Changes to a nanobody against a MoaB/Mog domain-containing protein

The target was a MoaB/Mog domain-containing protein from Eubacteriales.

Target sequence: MRAEIISVGTEILLGDIVNTNAQFLAKELAAIGIAVYNQTVVGDNEERMLKAFKNAFEKCDLIVTTEVRC

Starting nanobody, numbered sequentially along the chain: QVQLVESGGGLVQAGGSLRLSCAASGRISGIELIGWFRQAPGKEREFVAVVEPNGDRIDYAHSVKGRFTISRDNAKNTVYLQMNSLKPEDTAVYYCAVLQQQTLGIYITYWGQGTQVTVSS

Every structure and every effect on binding here was computed, not measured, and reflects how a prediction judged the interface.

The first candidate made the change Y107F in the binder's CDR3, where Tyr107 lay against target Thr65 and hydrogen-bonded to it through the backbone. It ranked about level with the starting design, which was retained. Phe107 kept the backbone pairing and touched target Thr65, Glu67 and Val68, while binder Glu32 also reached Val68. The hydroxyl seemed dispensable.

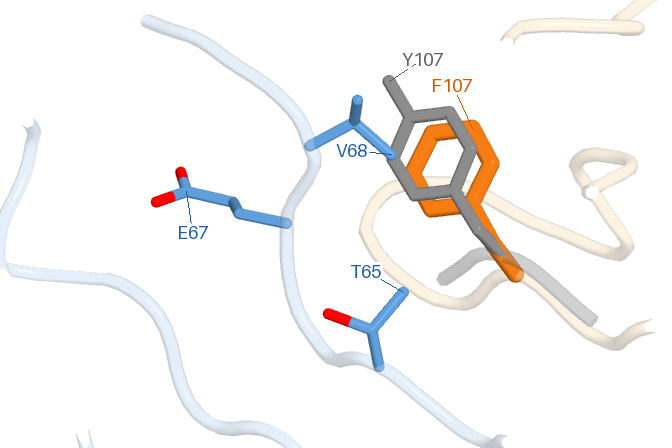
Y107F, with the old side chain in gray, the new one in orange, and target Thr65, Glu67 and Val68 in blue. These views use one predicted model apiece and draw its polar contacts as dashes; the discussion ignores those that don't recur across predictions.

Y107R replaced the same ring beside target Thr65 with a long, positively charged side chain. Predicted binding was essentially unchanged, and tyrosine stayed. The arginine could not be placed reliably, so contacts offered no explanation.

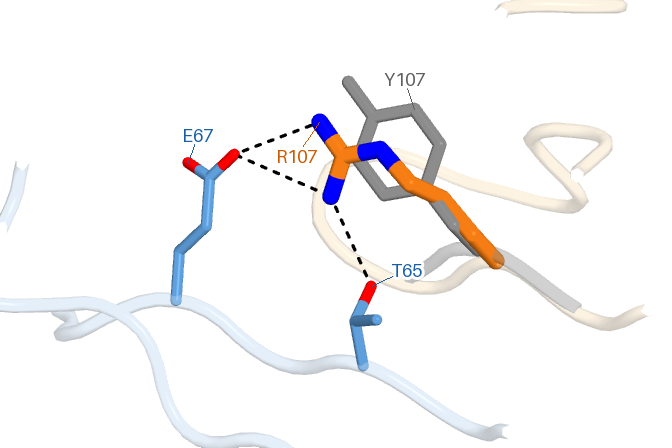
Y107R beside target Thr65 and Glu67.

L99E put an acid in CDR3, where Leu99 had rested against target Phe53. This change was predicted to boost binding and was carried forward. Glu99 touched target Phe53, Phe57 and Ile63 and hydrogen-bonded to Thr65. Elsewhere, binder Arg57 met target Glu47, and the backbone of binder Gly105 bonded to target Thr66. Glutamate probably suited this spot because its methylene groups could lie along hydrophobic residues while its carboxylate reached a polar partner.

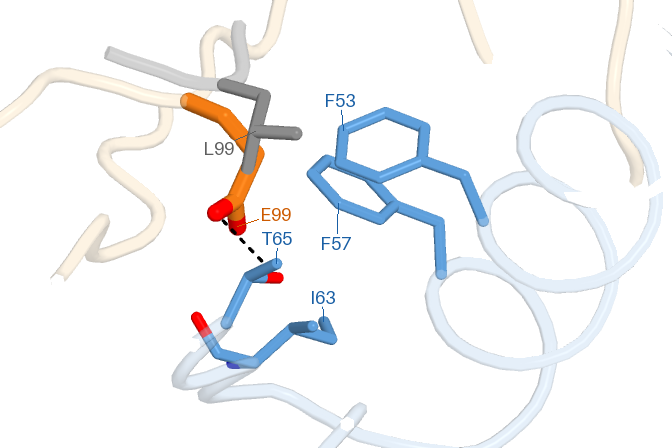
L99E among target Phe53, Phe57, Ile63 and Thr65.

I108M exchanged the CDR3 isoleucine that touched target Val64 for methionine. The candidate ranked worse than the best design so far and was dropped. Its geometry was uncertain, but a beta-branched residue may better support the extended backbone that paired with the target's strand.

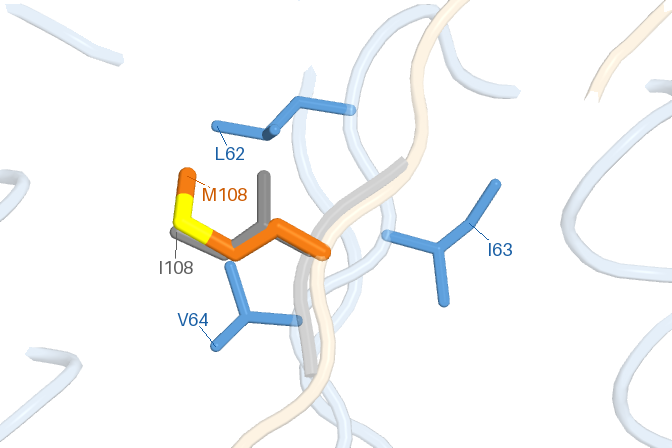
I108M alongside target Leu62, Ile63 and Val64.

A97Y introduced a large ring at the base of CDR3, where Ala97 sat against target Phe57. Predicted binding diminished sharply, so alanine was kept. No dependable arrangement emerged for the tyrosine; plausibly, a space that fitted a methyl group could not hold it.

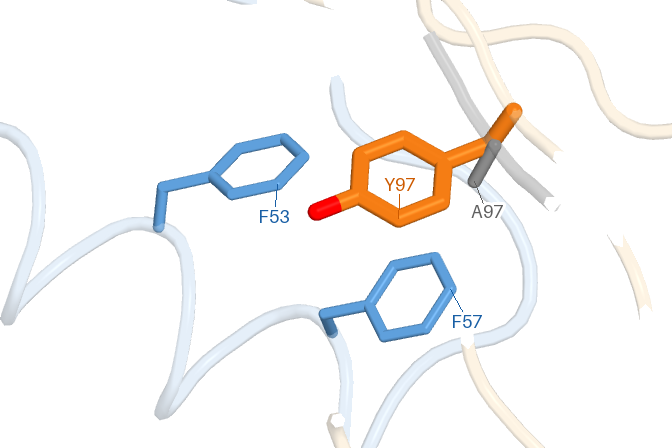
A97Y near target Phe53 and Phe57.

With E99Y, tyrosine replaced the glutamate that contacted target Phe53, Phe57 and Ile63 and bonded to Thr65. This candidate ranked far worse and was discarded. The ring's position was unresolved, though it may have been too broad and rigid to follow glutamate's path.

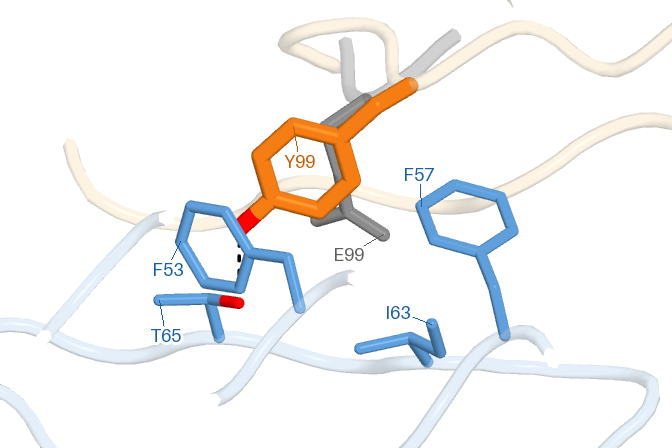
E99Y with target Phe53, Phe57, Ile63 and Thr65.

I108V trimmed a carbon from the binder isoleucine next to target Val64. The ranking hardly moved, and Ile108 remained. Valine still touched Val64, consistent with branching near the backbone mattering more here than length.

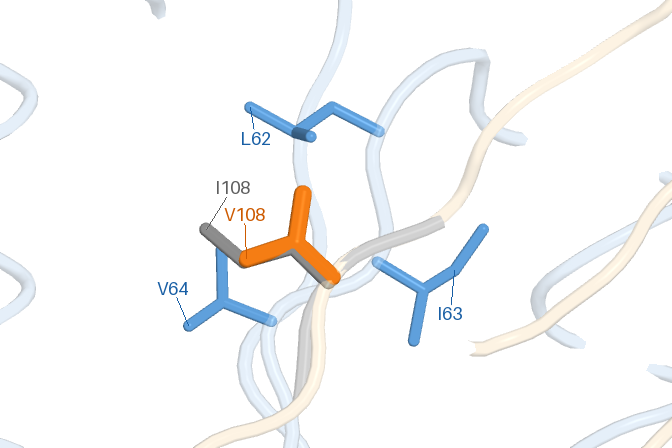
I108V next to target Leu62, Ile63 and Val64.

E99M offered a flexible, uncharged substitute for the glutamate that reached past target Phe53, Phe57 and Ile63 to Thr65. It was predicted to bind worse and was not adopted. Met99 touched target Phe57, Ile63 and Thr65 without the hydrogen bond, and binder Gly105 lost its bond to target Thr66. Similar reach apparently could not replace a polar tip.

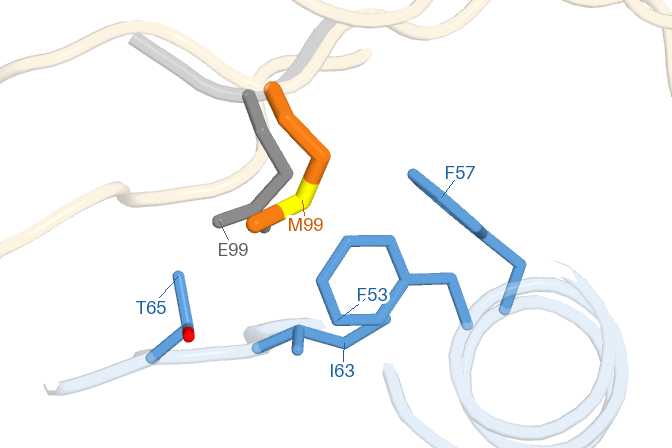
E99M amid target Phe53, Phe57, Ile63 and Thr65.

Y107N put a short amide in place of the binder ring, which now leaned on target Thr65 and Glu67. The candidate ranked worse, leaving Tyr107 in place. Asn107 preserved the backbone pairing with Thr65 but lost the packing. Since phenylalanine and arginine had been tolerated, size may have mattered more than aromaticity.

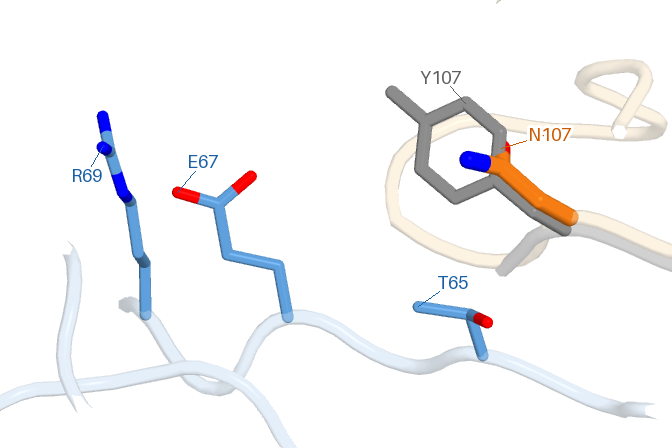
Y107N near target Thr65, Glu67 and Arg69.

G105I added a branched side chain to CDR3 at Gly105, whose backbone hydrogen-bonded to target Thr66 and Glu67. The change was predicted to diminish binding and was set aside. Without a trustworthy structure the cause was unclear, but isoleucine could have restricted the backbone shape those bonds required.

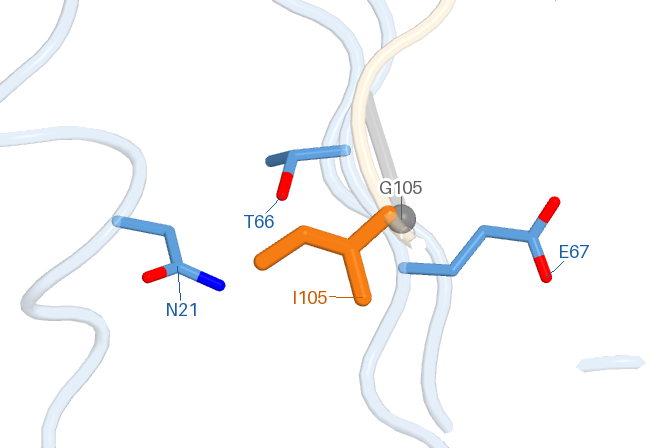
G105I with target Asn21, Thr66 and Glu67.

In CDR2, R57Y swapped out an arginine that lay against target Glu47 and Leu50. It ranked worse than the best design so far, and arginine stayed. The tyrosine's contacts could not be assigned; a stiff ring may have fitted poorly beside the target's helix.

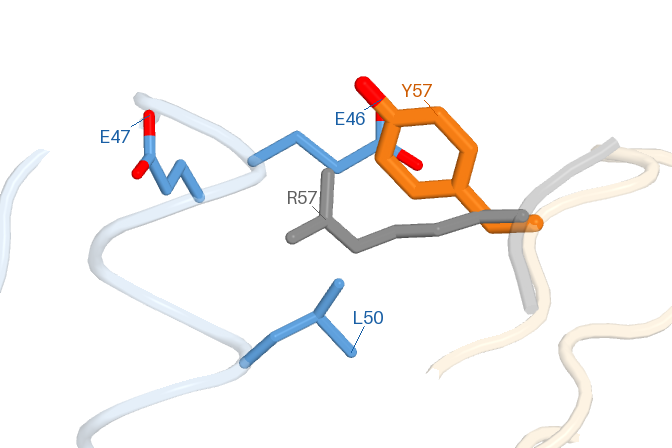
R57Y beside target Glu46, Glu47 and Leu50.

E52L, also in CDR2, replaced a glutamate that sat close to target Glu46. The candidate was predicted to bind better and became the best design so far, now L99E/E52L. Leu52 nestled against target Glu46 and Leu50, although binder Arg57 lost touch with target Glu47. The likely benefit was trading repulsion between acids for nonpolar contact.

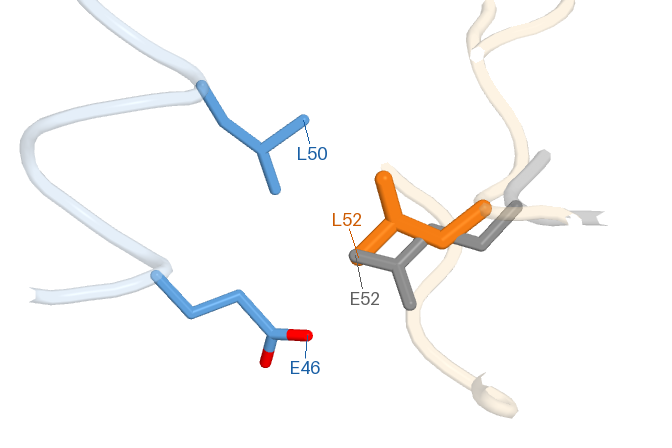
E52L facing target Glu46 and Leu50.

L52I shifted the branch point of that leucine against target Glu46 and Leu50. The two designs ranked about equally, so leucine was retained. Ile52 touched the same residues, suggesting that either aliphatic shape would serve. Binder Glu99 lost its hydrogen bond to target Thr65, a caution against crediting that bond alone for glutamate's advantage.

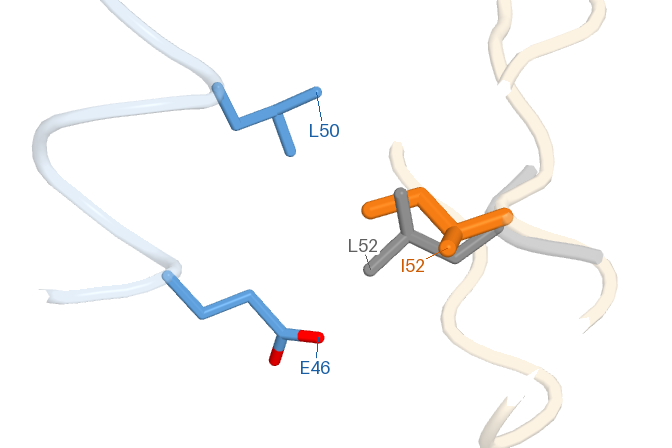
L52I with target Glu46 and Leu50.

R57G removed the CDR2 side chain that by now touched target Glu46 and Leu50. Predicted binding held steady, and the change was not taken up. Gly57 made no persistent contact, so arginine probably contributed little in this design, and tyrosine's earlier penalty may have come from its own shape.

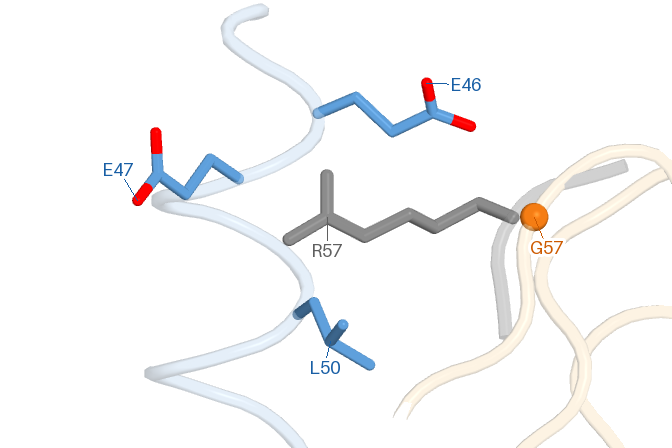
R57G near target Glu46, Glu47 and Leu50.

T109S took a methyl group from Thr109 in CDR3, which touched target Phe57 and Ile63 and bonded to the Ile63 backbone through both side chain and main chain. The candidate ranked far better, and the change was carried forward. Ser109 kept all those interactions. Binder Ile34 gained contact with target Phe57, binder Val50 met target Lys54, and binder Asn54 hydrogen-bonded to target Glu46. Meanwhile, binder Leu33 left target Phe53 and Phe57, and binder Glu99 left Phe53. Losing the methyl may have let the surfaces settle together differently, though the local contacts did not explain so large a gain.

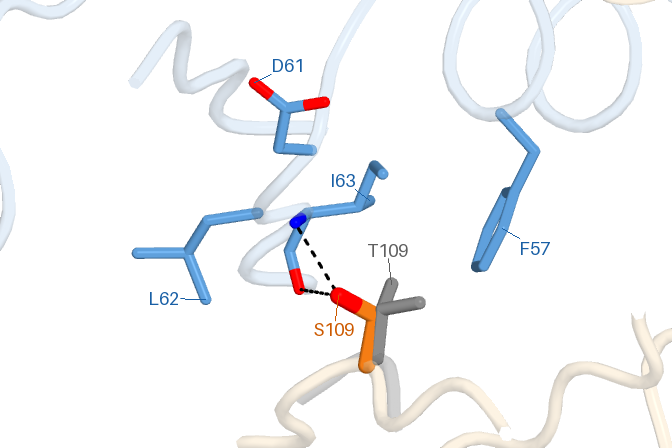
T109S among target Phe57, Asp61, Leu62 and Ile63.

Y107N was then made in this new background, where Tyr107 showed only its backbone pairing with target Thr65. Again it ranked worse and was dropped. Asn107 kept that pairing, but the contacts just gained by binder Ile34, Val50 and Asn54 disappeared. Binder Leu33 returned to target Phe53, and binder Arg45 and Phe47 pressed against target Glu58. The cost may therefore have arisen from a shift across the interface.

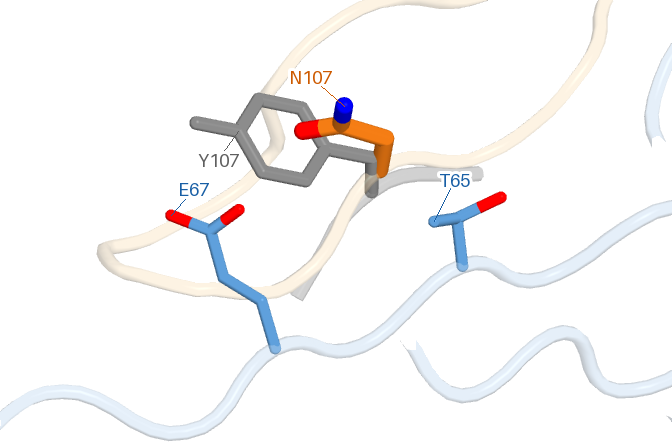
Y107N alongside target Thr65 and Glu67.

The best design overall was E52L/L99E/T109S, which ranked far better than the start and had a confidently predicted interface.

Final sequence: QVQLVESGGGLVQAGGSLRLSCAASGRISGIELIGWFRQAPGKEREFVAVVLPNGDRIDYAHSVKGRFTISRDNAKNTVYLQMNSLKPEDTAVYYCAVEQQQTLGIYISYWGQGTQVTVSS

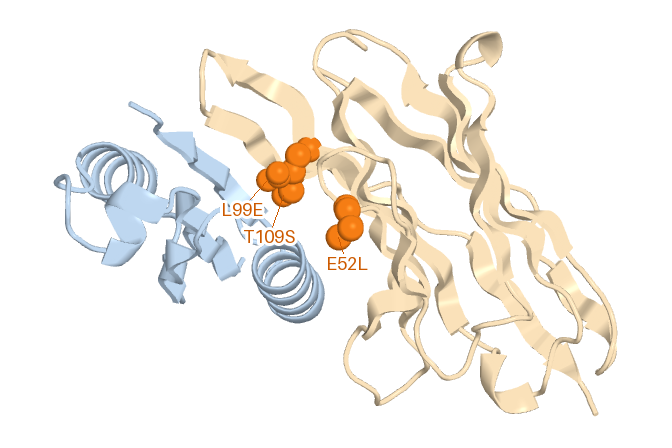
The whole final complex, with the target in pale blue, the binder in pale orange, and the E52L/L99E/T109S side chains as orange spheres.

The predictions favored a binder whose CDR3 paired with the target's strand, with the backbones of Gly105, Tyr107 and Ser109 bonding to target Glu67, Thr65 and Ile63, respectively. Binder Ile34, Phe37, Ala97, Glu99, Ser109 and Trp111 surrounded target Phe57. Salt bridges joined binder Glu44, Arg45 and Asp59 to target Lys59, Asp61 and Lys54, respectively, though no candidate tested them.

In the binder, the preferred side chains were small at 97, 105 and 109 (alanine, glycine and serine), slender with a polar tip at 99 (glutamate), large at 107, beta-branched at 108 and aliphatic at 52. The predictions argued most strongly against tyrosine at 97 or 99, and much preferred serine to threonine at 109. They also disfavored an acid at 52, tyrosine at 57, leucine or methionine at 99, isoleucine at 105, asparagine at 107 and methionine at 108.